Researcher: The target is an ArsR family transcriptional regulator from Candidatus Bathyarchaeota archaeon.

Target sequence: MEIEEVFSSKPRMKILRLVARLGALNVSDIARRIKLNYSTTNQHLKLLEAEGILQQRVYGRIRIYRFNDGAPKAIAVKNLIETWEQNK

Starting nanobody, numbered sequentially: QVQLVESGGGLVQPGGSLRLSCAASGFTLSNYEMSWVRQAPGEGFEWVSSITSRGTIYDGDSAKGRFTTSRDDAKNTLYLQMSNLQPEDTGVYYCATLEEKDGKWYPSSWGQGTQVTVSS

The two are predicted to dock like this:
């Protein structure tokens, strides 16, 4: 998926900013905080997971998302967001 | 050979504190991402907190501001310091190693759990 396709979605950018700020969240919490329904939020999260930017921890039916700290692409995205937030 | 043993649970009043321990044997605990997970009677699992092999801590909503996860590498032991406990914190608390399967991380080795009961 092209970089502009990943980052052209306001909901996906809100998710990335939220996860960078809070560290790790379950899908319900993300949906509530970005004010989207669960299904739409989950679609965005699956896309970010497929791109290797976010990663799941799975505890029964609970899915926790956080940045994929083992991947250079994910680290770069997280650093971009953190730097941006510090300098706005 | 890998073994995790939780301890330190008990009965406490609301507002009380407990310190849970998870002693590891048969492996070096700090080489793994570890999680605290709890289960109330009749409920599914709830993620409480995690510590990565490098020592980065992630807290679930239930843990933020009340619970502190730590690791003592010399004792090969994981800790959960719980404060301001409430009845909804009642459940069995497990420690677990995490392993990757198909790009996702799952609990793989579990202790037998320690019961925490918060009631007046």
């Amino acid at each position: 998926m092209e970089i502009e396709e990943v980052f052209s979605s306001k909901p996906r950018m809100k998710i990335l900013r939220l996860v960078a700020r809070l560290g790790a969240l379950n899908v319900s919490d993300i949906a509530r905080r970005i004010k989207l329904n669960y299904s739409t939020t989950n679609q965005h999260l699956k896309l970010l997971e497929a791109e290797g930017i976010l990663q799941q921890r799975v505890y029964g039916r609970i899915r926790i998302y956080r940045f994929n700290d083992g991947a250079p692409k994910a680290i770069a995205v997280k650093n971009l967001i953190e730097t941006w937030e510090q300098n706005k | 050979q890998v073994q995790l043993v939780e301890s330190g649970g008990g009965l406490v009043q609301p507002g009380g504190s407990l310190r849970l321990s998870c002693a590891a044997s048969g492996f070096t605990l700090s080489n793994y991402e570890m999680s605290w997970v709890r289960q109330a009677p009749g409920e599914g699992f709830e993620w409480v907190s995690s510590i990565t092999s490098r020592g980065t801590i992630y807290d679930g909503d239930s843990a933020k501001g009340r619970f502190t996860t730590s690791r003592d590498d010399a004792k090969n032991t994981l800790y959960l310091q719980m404060s301001n406990l409430q009845p909804e914190d009642t459940g069995v608390y497990y420690c677990a190693t995490l392993e990757e399967k198909d790009g996702k991380w799952y609990p793989s080795s579990w202790g037998q759990g320690t019961q925490v009961t918060v009631s007046s």

Modeller: Every structure and binding outcome here is computed, not measured.

Researcher: The first variant makes D102Y, G103N and P107I in the binder's CDR3. Of the old residues, only P107 holds a steady contact, against target Y59. What happens?

Modeller: Predicted binding is reduced, so the starting design remains the template. I107 still meets Y59, and contacts appear elsewhere, but binder W105 loses its backbone hydrogen bond to target Q56. The loop may sit less well, though no single mutation can be blamed.

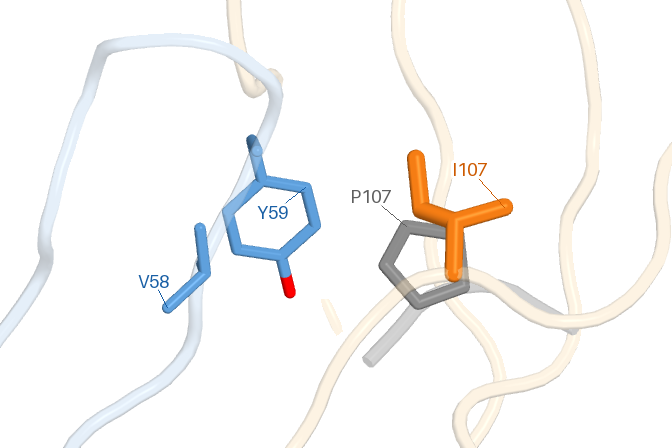
P107I beside target V58 and Y59, with the old side chain gray, the new one orange and target residues blue. In every panel, a dashed line is a polar contact in that particular model; the description keeps to bonds found in a majority of the models.

Researcher: Binder Y58, in CDR2, rests against target G23, A24 and R66 and hydrogen-bonds to D69. What about Y58W?

Modeller: It brings a large predicted loss. Tryptophan keeps G23 and R66 but gives up A24 and the bond to D69. The site seems to need tyrosine's shape and hydroxyl, beyond just an aromatic ring.

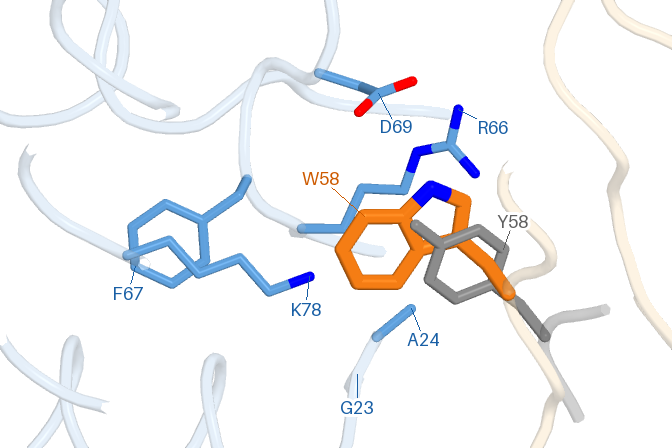
Y58W with target G23, A24, R66 and D69.

Researcher: In CDR3, K104 forms a salt bridge with target E49 and lies against Q56 and V58. How does K104R fare?

Modeller: It is a better predicted binder and becomes the template. Arginine keeps those contacts, packs against E49 and hydrogen-bonds to Q56. Its broad guanidinium group probably offers enough extra contact to outweigh the nearby positive charge of target R63.

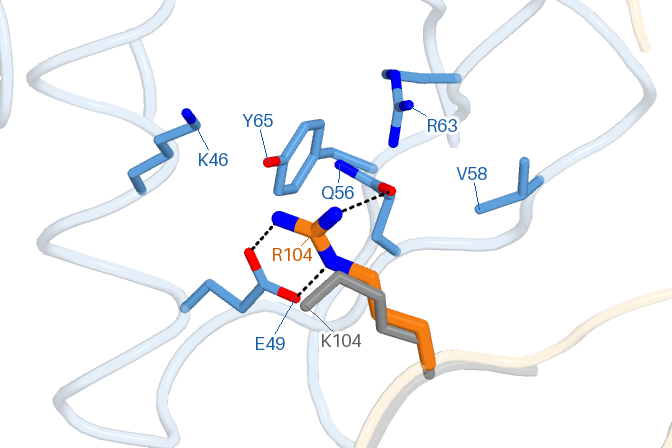
K104R among target E49, Q56, V58 and R63.

Researcher: Next come S50T, Y58E and Y106S. Binder S50 hydrogen-bonds to target Y59, Y106 leans on target V58, and Y58 has its contacts around D69.

Modeller: Predicted binding is sharply reduced, and no reliable docking emerges. Removing both aromatic rings likely costs packing, and glutamate may repel D69, but the effects can't be separated.

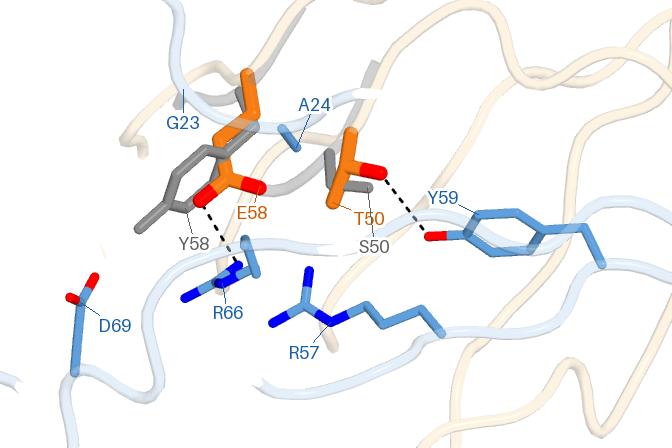
Y58E and S50T near target A24, Y59, R66 and D69.

Researcher: What of Y58I, D59V and W105Y? Besides Y58, these replace binder D59, which grazes target A24, and W105, which lies on target R57 and pairs its backbone with Q56 and V58.

Modeller: That is a much poorer predicted binder, with an uncertain placement. Isoleucine cannot hydrogen-bond to D69 through its side chain, one plausible cause among the three changes.

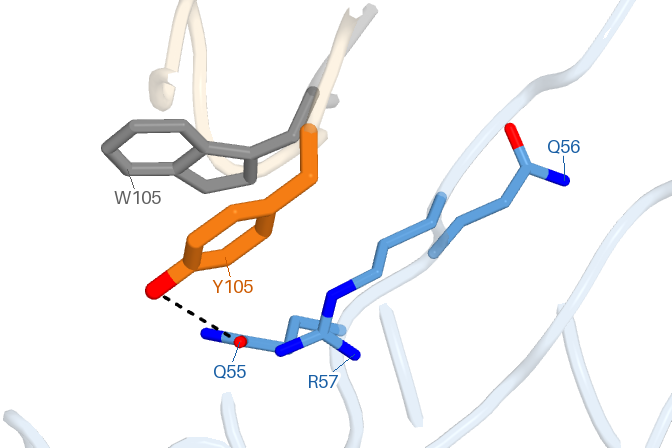
W105Y beside target Q55, Q56 and R57.

Researcher: And Y58Q alone, exchanging the ring on target G23, A24 and R66 for an amide?

Modeller: It is predicted to destabilize the complex greatly, leaving no trustworthy binding mode. Glutamine can donate a hydrogen bond, so polarity alone appears insufficient without tyrosine's reach and flat surface.

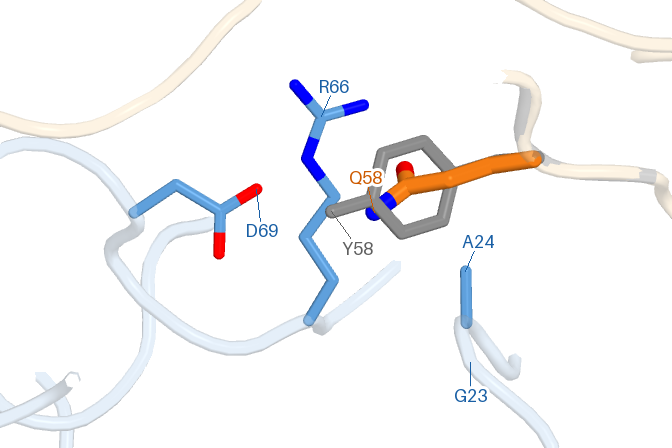
Y58Q laid onto the template's pose, with target G23, A24, R66 and D69.

Researcher: Binder E33, in CDR1, forms salt bridges with target R57 and R66, while L98, in CDR3, packs against Y59. What do E33D and L98D do?

Modeller: The predicted loss is large, and the model cannot settle on an arrangement. Aspartate may be too short for the arginines, and at 98 it puts a charge where a hydrophobic side chain met the ring. Either could be responsible.

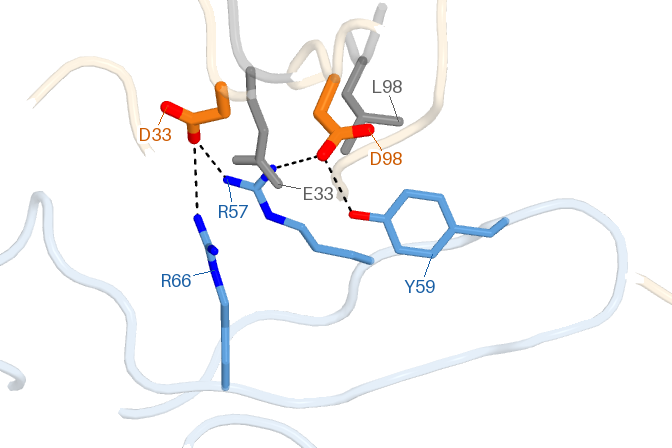
E33D and L98D with target R57, Y59 and R66.

Researcher: Take S35M, Y58N and G103R. Binder S35 touches and hydrogen-bonds to target Y59, Y58 bonds to D69, and G103 only brushes E49.

Modeller: Predicted binding falls steeply, with no dependable pose. Methionine might crowd Y59 and asparagine lacks the tyrosine ring, though neither is tested alone.

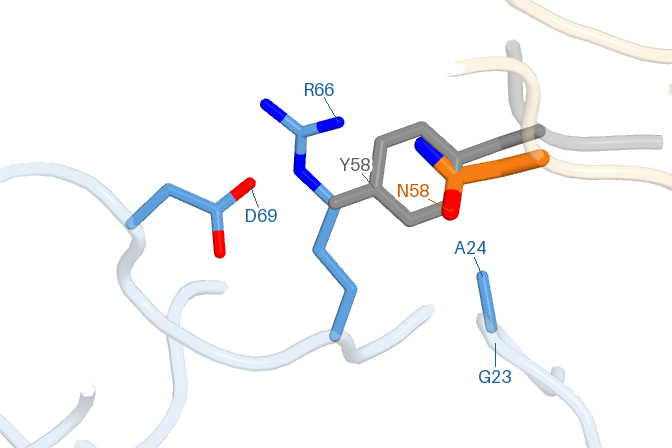
Y58N near target G23, A24, R66 and D69.

Researcher: How about E33R with S50D, replacing the partner of target R57 and R66 and a hydroxyl bonded to target Y59?

Modeller: The pair is predicted to destabilize the complex severely, and the binder's position is unresolved. Arginine would face like charges, while aspartate would probably bury a charge beside Y59.

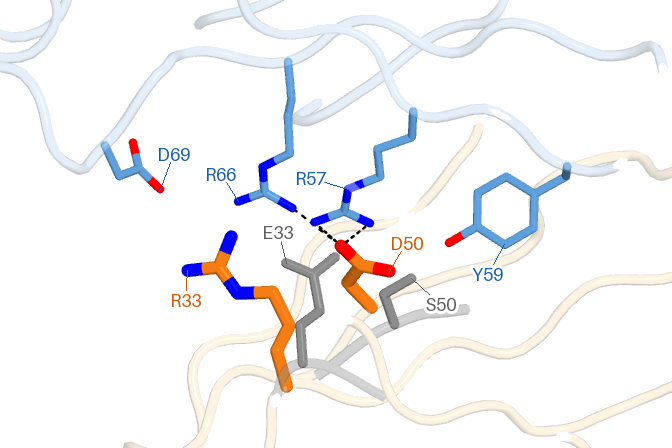
E33R and S50D with target R57, Y59 and R66.

Researcher: Now S53K, L98E and R104K. Binder S53, in CDR2, has no steady contact, L98 meets target Y59, and R104 engages E49, Q56 and V58.

Modeller: This is a far poorer predicted binder. E98 hydrogen-bonds to Y59, but that residue loses its bonds to binder W47 and S50 and its packing with S35. Glutamate may disrupt the pocket around the ring. K104 also loses V58, so the blame may be shared.

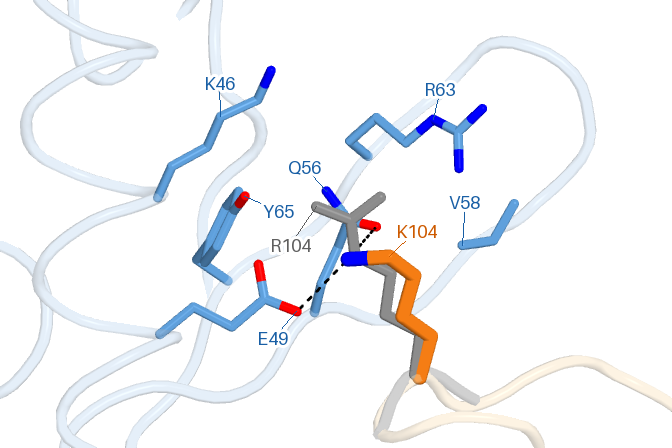
R104K among target E49, Q56, V58 and R63.

Researcher: What about G103N with W105F? G103 skims target E49, and W105 covers R57 while its backbone pairs with Q56 and V58.

Modeller: Predicted binding is improved, and both mutations enter the template. F105 preserves the backbone pairing and packs on Q55 as well as R57. N103 lightly touches Q55, and binder L98 now reaches R57. The smaller ring may let the loop settle against this target strand, but the credit belongs to the pair.

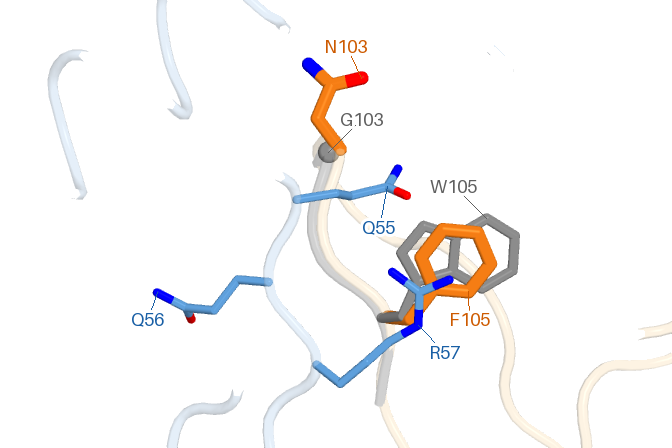
W105F and G103N beside target Q55, Q56 and R57.

Researcher: Binder L29, in CDR1, makes no lasting target contact. Does L29I matter?

Modeller: Predicted binding is essentially unchanged, and the template keeps leucine. Isoleucine makes no steady contact either, as fits a conservative swap outside the interface.

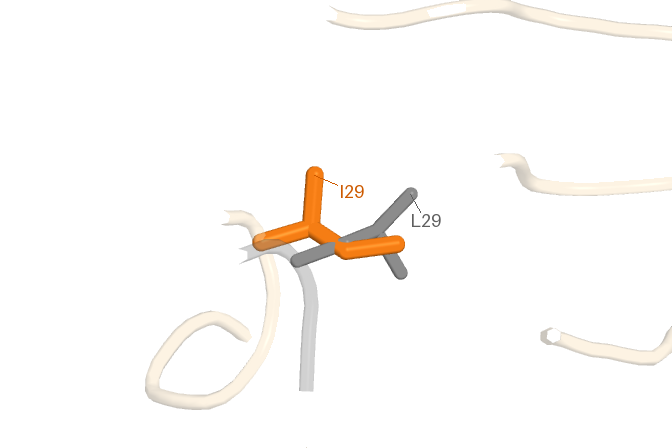
L29I, with no target residue close enough to draw.

Researcher: Then E33Y and N103R, where E33 pairs with target R57 and R66, and N103 lightly touches E49 and Q55?

Modeller: They give a large predicted loss and no convincing docked structure. Tyrosine cannot form the salt bridges, a likely cause, though arginine at 103 may contribute.

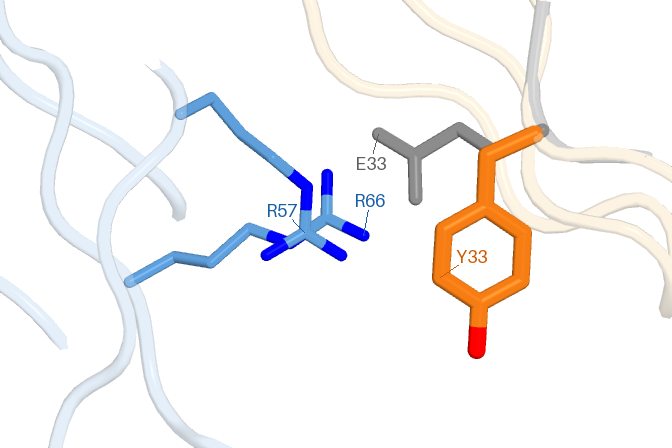
E33Y laid onto the template's pose, with target R57 and R66.

Researcher: Consider S50G, L98F and Y106M. S50 bonds to target Y59, L98 packs against R57 and Y59, and Y106 against V58.

Modeller: Predicted binding is greatly reduced, and the pose is too uncertain to read. Glycine removes a hydroxyl and phenylalanine adds bulk, which together could spoil the fit around Y59. The effect of methionine is unknown.

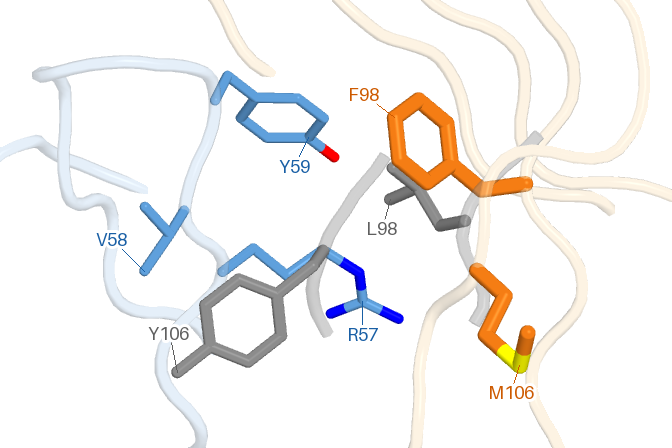
L98F and Y106M near target R57, V58 and Y59.

Researcher: What follows from Y58N with F105V? Y58 bonds to target D69, and F105 lies over Q55 and R57.

Modeller: A heavy predicted loss, with no credible placement. Valine could in principle keep the backbone pairing, but both positions give up a ring, and the change at 58 might suffice.

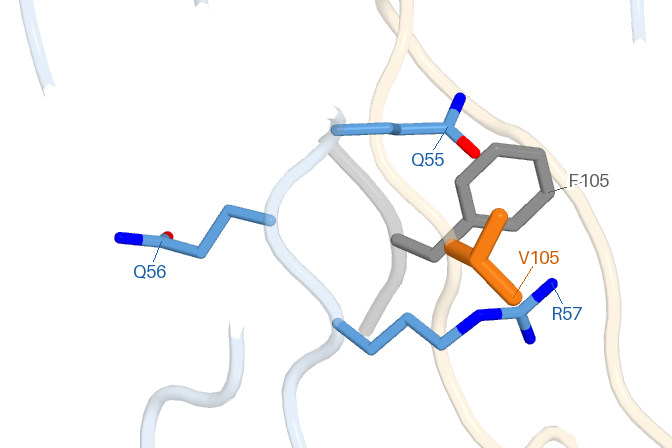
F105V beside target Q55, Q56 and R57.

Researcher: And E99R, R104K and F105W? Binder E99 has no steady contact, R104 bridges to target E49, and F105 rests on Q55 and R57.

Modeller: The variant is predicted to destabilize the complex strongly. K104 keeps the salt bridge, W105 keeps the packing and backbone bonds, and R99 makes no steady contact, so the contacts explain little. The variant does undo parts of earlier gains, and the charge reversal may be unwelcome near an arginine-rich surface.

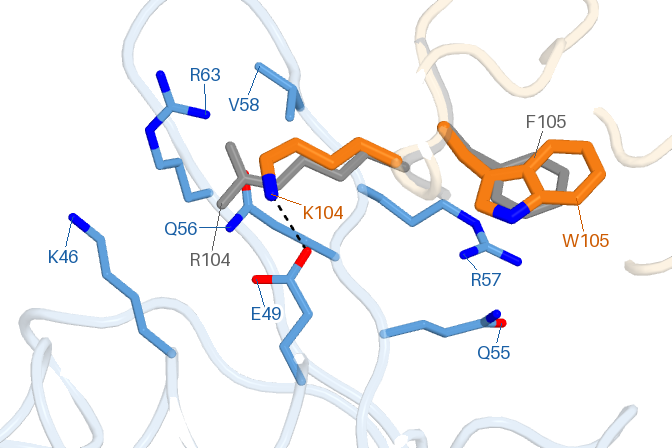
F105W and R104K with target E49, Q55, Q56, R57 and V58.

Researcher: What about S53P, I57V and P107V? Binder S53 and I57, in CDR2, lack steady contacts, while P107 sits against target Y59.

Modeller: They bring a predicted gain and are carried into the template. V107 still packs on Y59 and adds a backbone hydrogen bond with target V58. Unlike proline, valine has a backbone NH, which could extend the strand pairing. Binder D61 also gains a salt bridge with target R33, E100 a hydrogen bond to Q55, and W110 contact with Y59. P53 and V57 make no steady contact but may help indirectly. Since the variant with isoleucine at 107 fared worse, simply removing proline is no guarantee.

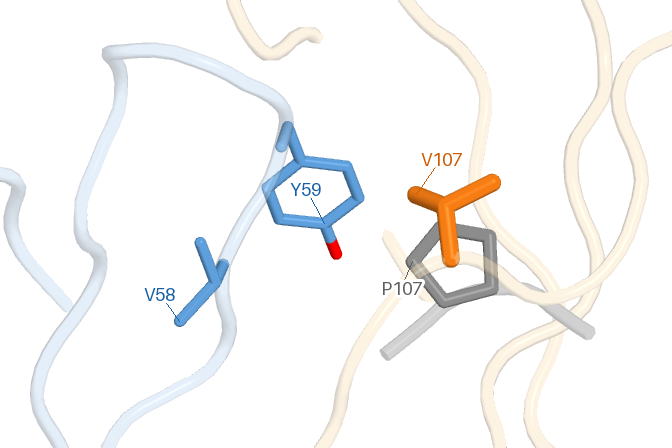
P107V beside target V58 and Y59.

Researcher: How does Y58P fare, replacing the tyrosine on target G23, A24, R66 and D69?

Modeller: It is a much poorer predicted binder. Proline only grazes R66, D69 and K78. Target R66 trades its salt bridge with binder E33 for one with D59, and binder S50 loses its bond to target Y59. Losing the tyrosine seems to unsettle the neighbouring contacts too.

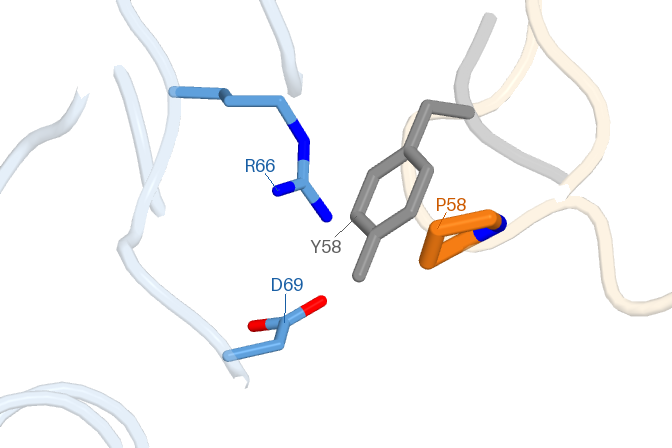
Y58P with target R66 and D69, the old binder laid onto the new pose.

Researcher: Which design comes out best overall?

Modeller: The one carrying S53P, I57V, G103N, K104R, W105F and P107V. It is a far better predicted binder than the start, with a confidently modelled interface.

Its sequence: QVQLVESGGGLVQPGGSLRLSCAASGFTLSNYEMSWVRQAPGEGFEWVSSITPRGTVYDGDSAKGRFTTSRDDAKNTLYLQMSNLQPEDTGVYYCATLEEKDNRFYVSSWGQGTQVTVSS

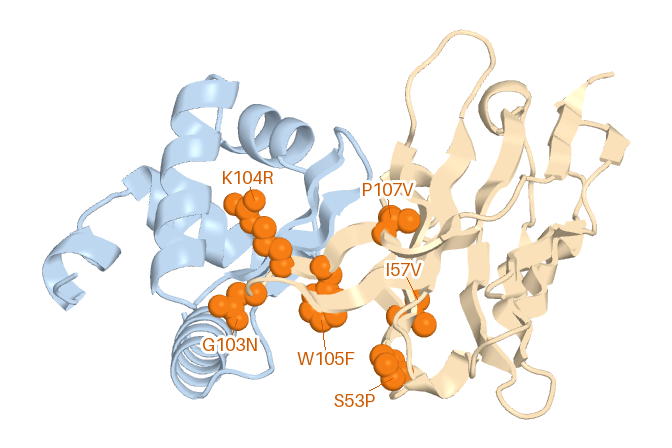
The final complex, with the target pale blue, the binder pale orange and side chains that differ from the start as orange spheres.

Researcher: What does this target want from a binder?

Modeller: The predictions favor enclosing target Y59 with small hydroxyl side chains at binder 35 and 50 and hydrophobic ones at V37, W47, L98, V107 and W110. They favor tyrosine at binder 58, covering G23, A24 and R66 and bonding to D69, and glutamate at 33, facing R57 and R66.

In CDR3, they favor backbone pairing with target Q56 and V58 through F105 and V107, with N103 near Q55, Y106 against V58 and arginine at 104 for E49.

They disfavor replacing binder Y58, where tryptophan, glutamine and proline each cause a large predicted loss alone. Charge or extra bulk around target Y59, and shortening, neutralizing or reversing the acid at binder 33, also look best avoided, though that evidence comes only from combined mutations.